# An antibody Fv against the small subunit of nitrite reductase

The target is the nitrite reductase (NADH) small subunit from Actinomycetes: MTVLNDVQVWTTACAYDRLIPGRGVGVLLDDGTQAALFRLDDGSVHAVGNIDPFSGAAVLSRGIVGDRGGRATVQSPLLKQAFALDDGSCLDDPRVSVPVYQVRVTPEGEIQIAA

The starting Fv, numbered sequentially along each chain, is: VH: QVQLQQSDAELVKPGASVKISCKASGYKKDFKAFHWVKQKPEQGLEWIGYIILVLDQIKYNEKFKGKATLTADKSSSTAYMQLNSLTSEDSAVYFCKMSGGYYWGQGTTLTVSS VL: DIVMTQSQKFMSTSLGNRVSVTCKASQNINNNLAWFQQKPGQSPKTLIYSASTRFSGVPDRFTGSGSGTDFTLTINNVQSEDLAEYFCQQYQSDPYTFGGGTKLEIK

The two are predicted to dock like this:
Amino acid sequence: MTVLNDVQVWTTACAYDRLIPGRGVGVLLDDGTQAALFRLDDGSVHAVGNIDPFSGAAVLSRGIVGDRGGRATVQSPLLKQAFALDDGSCLDDPRVSVPVYQVRVTPEGEIQIAA
Amino acid sequence: QVQLQQSDAELVKPGASVKISCKASGYKKDFKAFHWVKQKPEQGLEWIGYIILVLDQIKYNEKFKGKATLTADKSSSTAYMQLNSLTSEDSAVYFCKMSGGYYWGQGTTLTVSS
Amino acid sequence: DIVMTQSQKFMSTSLGNRVSVTCKASQNINNNLAWFQQKPGQSPKTLIYSASTRFSGVPDRFTGSGSGTDFTLTINNVQSEDLAEYFCQQYQSDPYTFGGGTKLEIK
């Protein structure tokens, strides 16, 4: 049997209604992961690492949500670098990125992240 | 007080279609998802699908694709389920359920009889 | 599809007793499990979600436990109004599936 057990197990991060469009929420998951969650105007949810790689501070959830060239971004509140929410790349320094986490919204209204 | 009110029981002939409604009132949360569940006495409960209003997202149990069509009216907080090409196997009680908690509709009994 | 098994179809108990309803998933569902109560002639009501979180307004004598594949709904100090069928549902993976139900009788 060659069943590859990459079963994606979803862990609850927070309620969907905790998110306001254009504002982030910082969450600490059971494994110690610090994520920043953002709700966009179309209702979709994105999760990136909460640690700003330029400062080392867990602040991206407090960043400013924006758009550059059709890509949703978050701008660090401390050092103003912007990170694409789709792939985590820094738009101001292509050598830098943040982690991106898979998310879903459960039919019960929970935002869940895959580890 | 939150309430889910479903449309009245239906008696229909085989081959017809029926549209069942589910209206939410008193529900304050931004996230609204309506689930539809079929119950037959000897077969238990089956999940048909859901519609998530804020995401404009619809998901069907594969078993019910083509049988059921889910729609909603956001302004009235009302979800609809249309059942097509009815047979006696579709005779059941159909429930709507609101996301995030306790709230189920009272059920709509569908009887398909010639 | 994830099969949810409630191995006990019927249970009988007395007022004030403690009873445990079990539910087993055919694969790991983490804590993505809900418990529902359906009294005779009524629609179901949600008691518990995320395996152990009670919905507001549910009496604290109802507790949920377990994770992974094995889950338990415990009813402490059983009351006459607890006469109902209890079933679990997983929401880890589509399609979201229900257990077959456990009827609780109170003698």

All structures and binding effects described here are predicted by computation, and none is measured in a laboratory.

## The heavy-chain loops

The first variant combines heavy-chain D56G in CDR-H2 with Y102H in CDR-H3. Neither original residue steadily touches the target. The predicted result is a large gain in binding, and this variant becomes the template, the design on which further mutations are made. The new residues make no steady contact either. Heavy-chain Ile52 gains packing on target Pro107 while contacts elsewhere lapse, so the interface does not readily explain the gain.

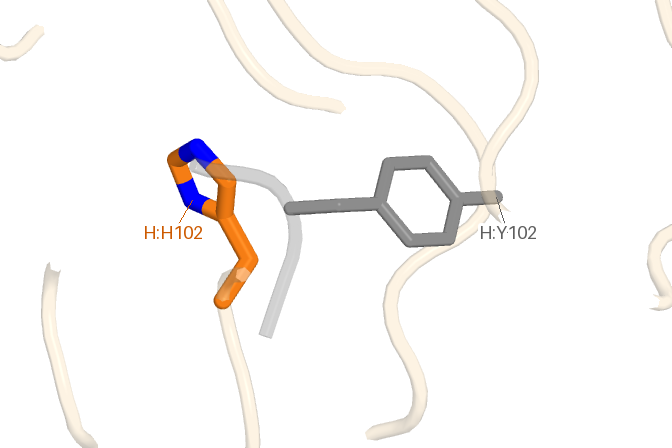
Heavy-chain Y102H, with no target residue near enough to draw; close-ups show old side chains in gray, new ones in orange and target residues in blue. Throughout, dashed lines are the polar contacts of just the one model drawn; the text goes by what most predictions agree on, which may be fewer bonds.

Heavy-chain K29G removes a lysine that packs on target Asp17, while light-chain Q92Y replaces a glutamine with no steady contact. The pair likely leaves complex formation about the same, and the template stays. Gly29 only grazes Asp17 and Tyr92 finds no partner, suggesting that the lysine contributes little.

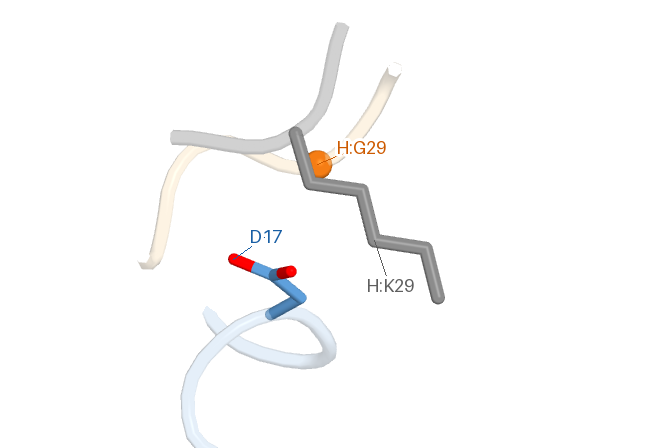
Heavy-chain K29G beside target Asp17.

Heavy-chain F31H is paired with light-chain Y96F. Phe31 packs against target Tyr16, Val105, Pro107 and Gly109 and makes a backbone hydrogen bond to Asp17, while Tyr96 rests on Pro107. Predicted target engagement falls sharply, and no reliable pose emerges. A smaller, more polar ring may suit the largely hydrophobic site of Phe31 poorly, though the mutations are not separated here.

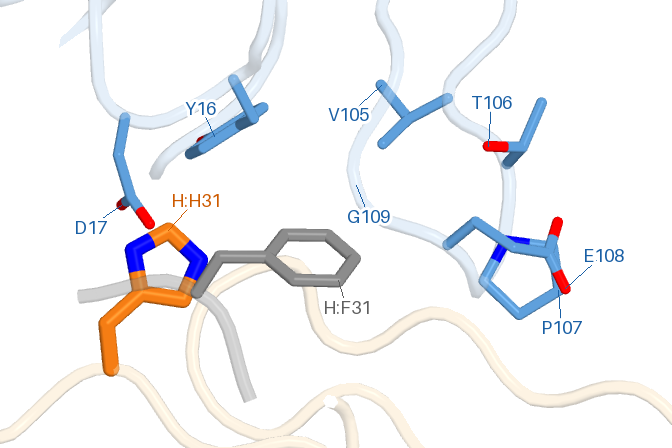
Heavy-chain F31H, overlaid on the template's pose, with target Tyr16, Asp17 and Val105 through Gly109.

Heavy-chain K29G, removing the same contact with target Asp17, returns with heavy-chain G100P, at a glycine with no steady contact. The result is a predicted gain, and both mutations enter the template. Pro100 only brushes target Glu108, but heavy-chain Ser99 and His102 now hydrogen-bond to that glutamate, and Ser99 also packs on it. Proline restricts the backbone and may hold CDR-H3 in a suitable shape, while Gly29 again barely reaches Asp17.

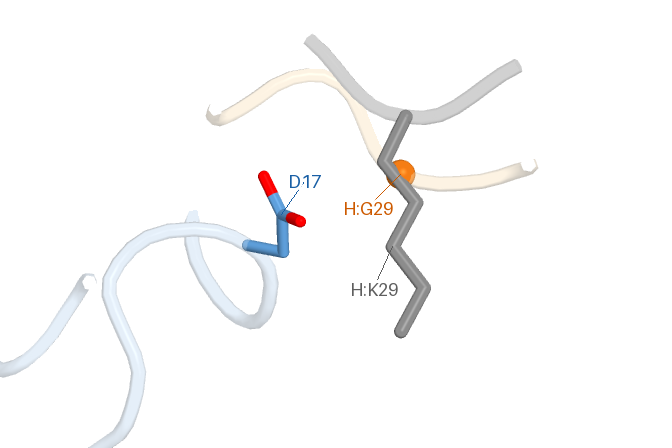
Heavy-chain K29G and target Asp17.

## The surface from target Tyr16 to Pro107

The next variant carries heavy-chain F31I, Y50W and S99D with light-chain Y91D. Phe31 fills its hydrophobic site, Tyr50 packs on target Pro107, and Ser99 and Tyr91 contact target Glu108. These mutations likely disfavor complex formation strongly, and the model offers no dependable pose. Two new carboxylates near Glu108 could repel it, and the altered ring positions may also fit badly.

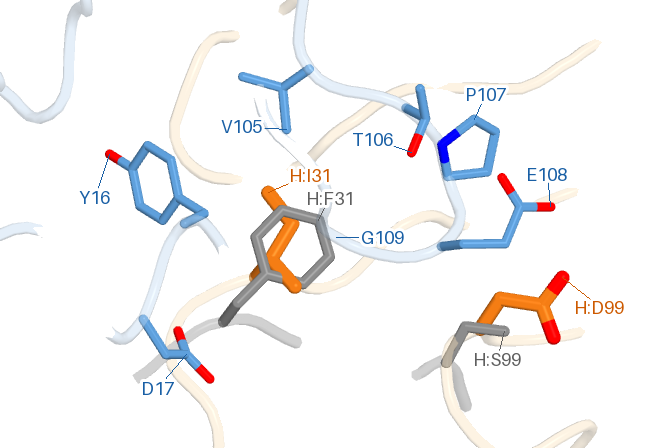
Heavy-chain F31I and S99D with target Tyr16, Asp17 and Val105 through Gly109.

Heavy-chain D30L and F31V alter Phe31 and its neighbor. Asp30 forms a salt bridge with target Arg39, although it also lies near the like-charged Asp17. Predicted engagement is reduced relative to the template. Leu30 packs on target Tyr16 and Asp17 but cannot form the salt bridge, and Val31 no longer reaches Val105 or Pro107. The new packing apparently fails to repay these losses.

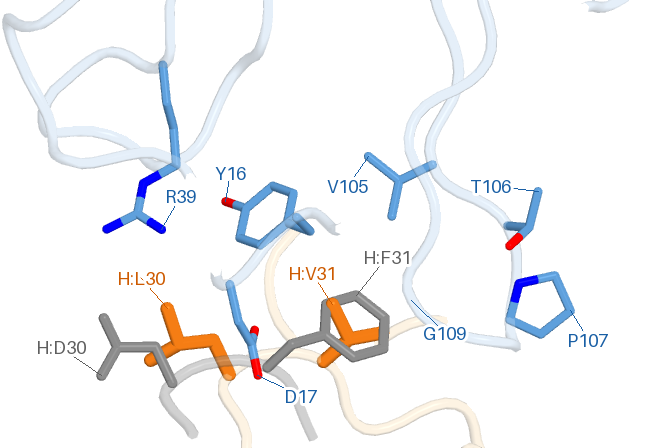
Heavy-chain D30L and F31V near target Tyr16, Asp17, Arg39, Val105 and Pro107.

Heavy-chain Y27G, L55E and S99T accompany light-chain Y96F. Tyr27 grazes target Asp17, Leu55 packs on Gly43 and Val105, Ser99 bonds to Glu108, and Tyr96 lies on Pro107. The computed outcome is a large loss of binding. Gly27 makes no steady contact, Thr99 bonds to the Pro107 backbone, and Phe96 keeps its packing. Glu55 retains only Val105, and a charge on this nonpolar spot, near target Asp42, is one plausible cause.

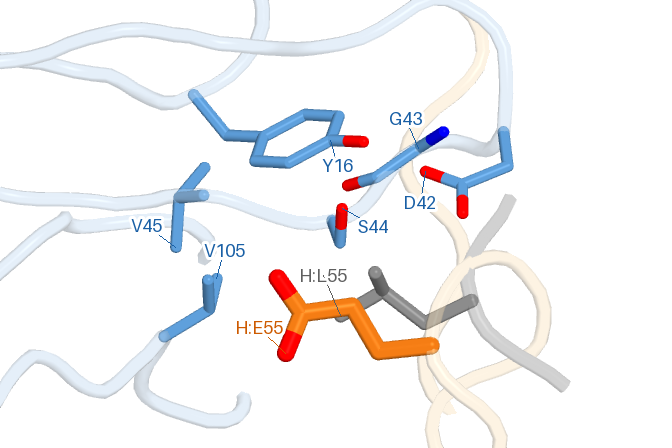
Heavy-chain L55E with target Tyr16, Asp42 through Val45, and Val105.

Heavy-chain F31T and L55I change the two residues that share target Val105. Together they likely weaken complex formation greatly. Ile55 preserves the leucine's contacts, whereas Thr31 packs only on target Gly109 and loses the backbone bond to Asp17. This points toward the missing phenyl ring, without proving isoleucine harmless.

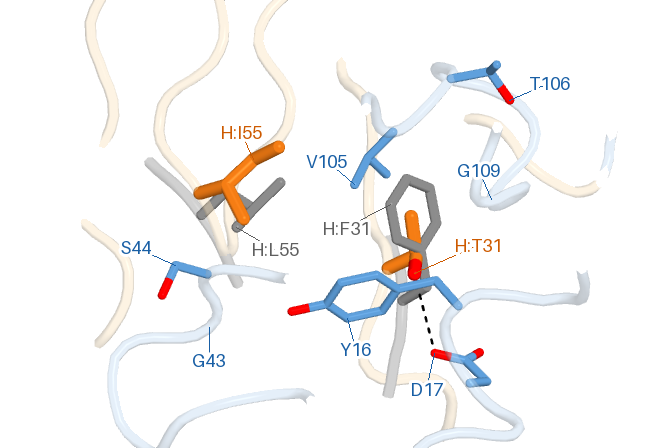
Heavy-chain F31T and L55I near target Tyr16, Asp17, Gly43, Val105 and Gly109.

Heavy-chain H35M and Y50I replace two rings that pack on target Pro107. Modelled engagement declines, and the pose shifts. Ile50 still touches the proline, but Met35 does not, and heavy-chain Ala33 and Ile52 lose it too. A new salt bridge from heavy-chain Lys97 to target Glu108 appears as the His102 bond disappears. Aromatic faces stack well against proline, which may explain why aliphatic replacements fall short.

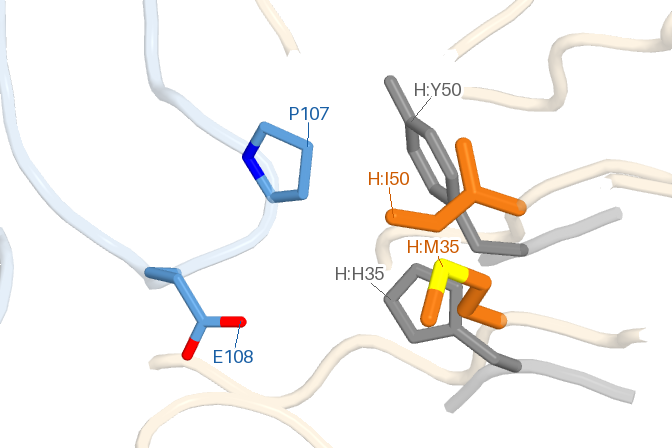
Heavy-chain H35M and Y50I beside target Pro107 and Glu108.

Heavy-chain A33K and V54I enlarge residues that pack on target Pro107 and Tyr16, respectively. Binding is predicted to be far weaker than the template's, and no pose can be trusted. A long, charged lysine probably fits poorly where alanine meets the proline, although Ile54 may contribute.

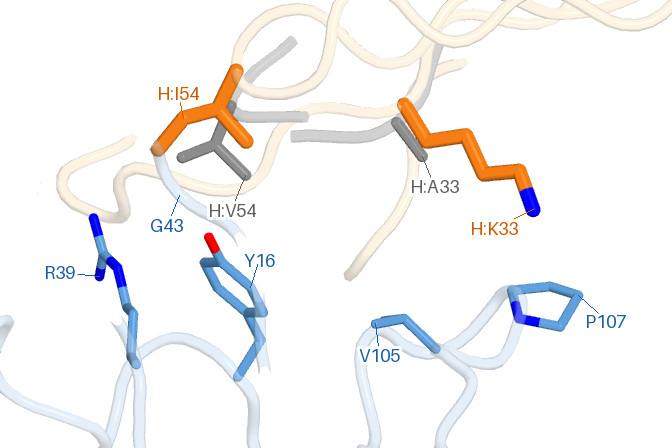
Heavy-chain A33K and V54I with target Tyr16, Arg39, Gly43, Val105 and Pro107.

## Target Glu108 and the surrounding contacts

Heavy-chain S99T is combined with light-chain N32D, Q92Y and Y96F. Ser99 bonds to and packs on target Glu108, Tyr96 packs on Pro107, and Asn32 and Gln92 have no steady partners. The combination likely favors complex formation, and all four mutations join the template. Thr99 bonds to the Pro107 backbone while packing on Glu108, heavy-chain Pro100 now packs there too, and Phe96 stays on the proline. Asp32 and Tyr92 make no steady contact. A snugger CDR-H3 may explain the gain, though no mutation is isolated. The result also suggests that S99T and Y96F were not the main trouble in earlier variants.

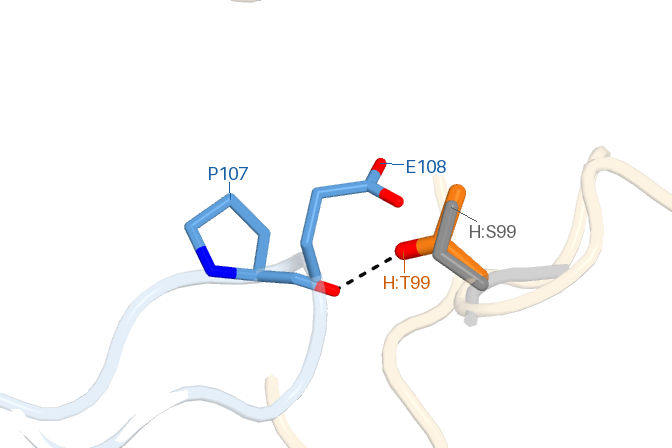
Heavy-chain S99T at target Pro107 and Glu108.

Heavy-chain T99K and light-chain F96L next replace that threonine and phenylalanine, both in contact with target Pro107. Predicted engagement drops steeply. Lys99 forms a salt bridge with target Glu108, but the backbone bond is gone and Leu96 loses the proline. Heavy-chain His35, Pro100 and His102 also lose contacts, so charge pairing seems a poor exchange for close fit.

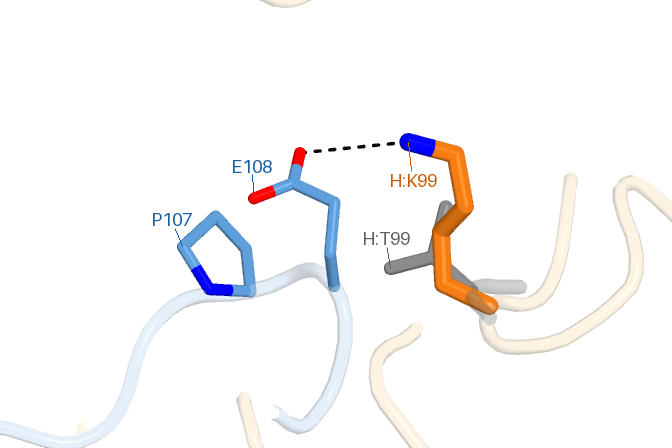
Heavy-chain T99K at target Pro107 and Glu108.

Heavy-chain D30N, F31Y and Y50R are joined by light-chain F96T. Asp30 pairs with target Arg39, and all three aromatic residues touch Pro107. The result is a large predicted loss, with no credible pose. The variant removes a charge partner and adds polarity around the proline, and either could be costly.

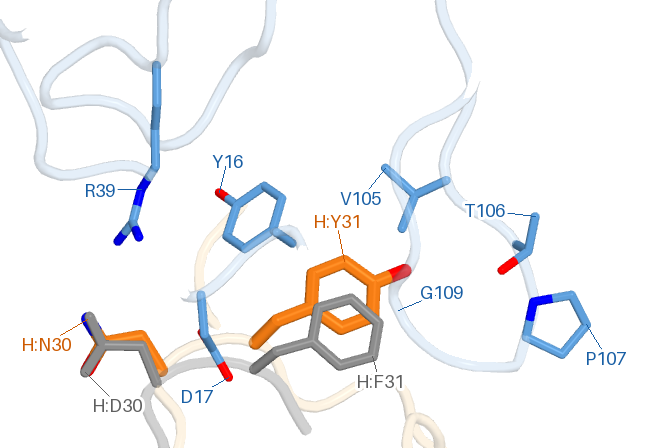
Heavy-chain D30N and F31Y near target Tyr16, Asp17, Arg39, Val105 and Pro107.

Heavy-chain L55T, Q57K and H102R come with light-chain Y91N. Leu55 packs on target Gly43 and Val105, Gln57 bonds to the Val105 backbone, His102 bonds to Glu108, and Tyr91 packs on it. The set likely disfavors complex formation by a wide margin. Arg102 gains a salt bridge to Glu108, but Thr55, Lys57 and Asn91 only skim the target, which probably outweighs it.

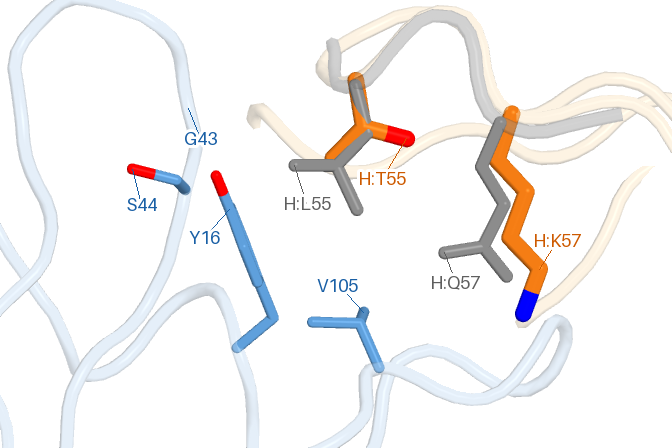
Heavy-chain L55T and Q57K with target Tyr16, Gly43, Ser44 and Val105.

Heavy-chain V54G and light-chain Y91R replace residues that pack on target Tyr16 and Glu108, respectively. Computed engagement is lower than the template's. Gly54 leaves Tyr16, although heavy-chain Leu55 now touches it. Arg91 forms a salt bridge with Glu108 while heavy-chain Pro100 and His102 lose their contacts there, so the new ion pair may displace useful interactions.

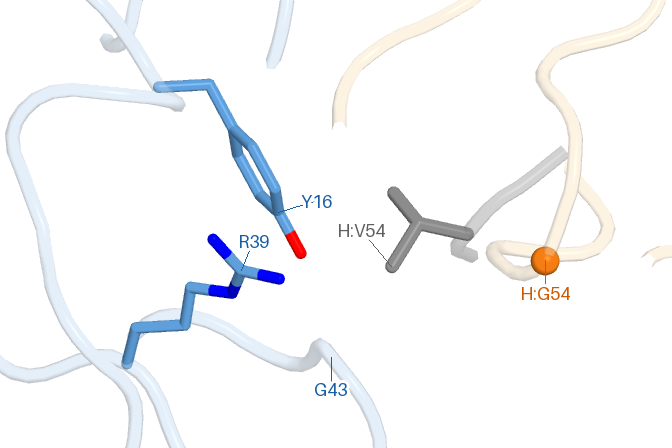
Heavy-chain V54G with target Tyr16, Arg39 and Gly43.

Heavy-chain D30R, A33M and Q57Y are combined with light-chain Y91A. The original residues contact target Arg39, Pro107, the Val105 backbone and Glu108, in that order. Binding is predicted to fall far below the template's. Arg30 bonds to the backbone of target Asp17 and Leu19 but places positive charge near Arg39, and Tyr57 makes no steady contact. Met33 and Ala91 pack on Pro107 while heavy-chain Phe31 and Tyr50 lose it, suggesting crowding as well as repulsion.

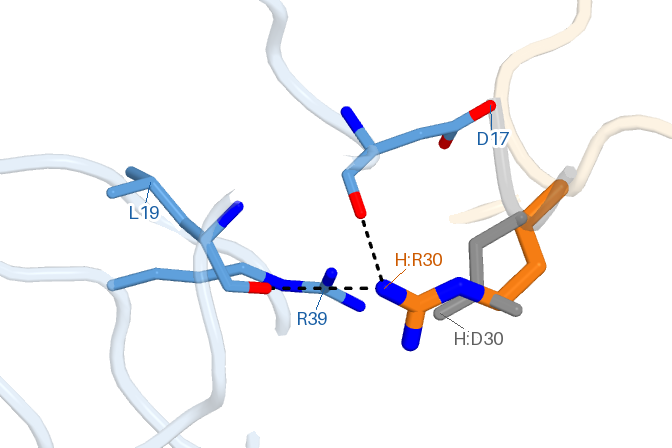
Heavy-chain D30R with target Asp17, Leu19 and Arg39.

## The interface as a whole

The best design carries heavy-chain K29G, D56G, S99T, G100P and Y102H with light-chain N32D, Q92Y and Y96F. Its interface is modelled with confidence, and it is predicted to bind far better than the starting Fv.

Its sequence is: VH: QVQLQQSDAELVKPGASVKISCKASGYKGDFKAFHWVKQKPEQGLEWIGYIILVLGQIKYNEKFKGKATLTADKSSSTAYMQLNSLTSEDSAVYFCKMTPGHYWGQGTTLTVSS VL: DIVMTQSQKFMSTSLGNRVSVTCKASQNINNDLAWFQQKPGQSPKTLIYSASTRFSGVPDRFTGSGSGTDFTLTINNVQSEDLAEYFCQQYYSDPFTFGGGTKLEIK

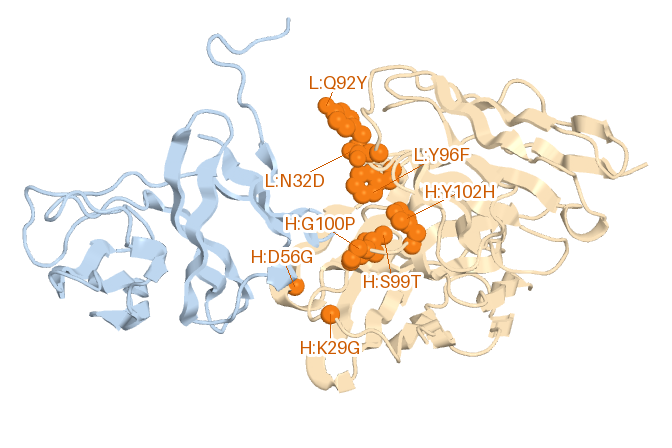
The final complex, with the target in pale blue, the Fv in pale orange and side chains that differ from the start as orange spheres.

Because every variant changes several residues, single-position preferences remain inferences. The predictions favor enclosing target Pro107 with rings, namely heavy-chain Phe31, His35 and Tyr50 and light-chain Phe96, beside a small heavy-chain Ala33. Phe31 also reaches target Tyr16 and Val105, and every variant replacing it fares worse. Heavy-chain Val54 and Leu55 extend this nonpolar surface, with Gln57 bonding to the Val105 backbone and the acidic Asp30 pairing with target Arg39.

Around target Glu108, the predictions favor packing and hydrogen bonds from heavy-chain Thr99, Pro100 and His102 and light-chain Tyr91. They disfavor designs that trade this fit for a lysine or arginine salt bridge, put acids beside Glu108, bring charge or extra bulk into the Pro107 enclosure, or strip hydrophobic side chains from the surface over Tyr16 and Val105.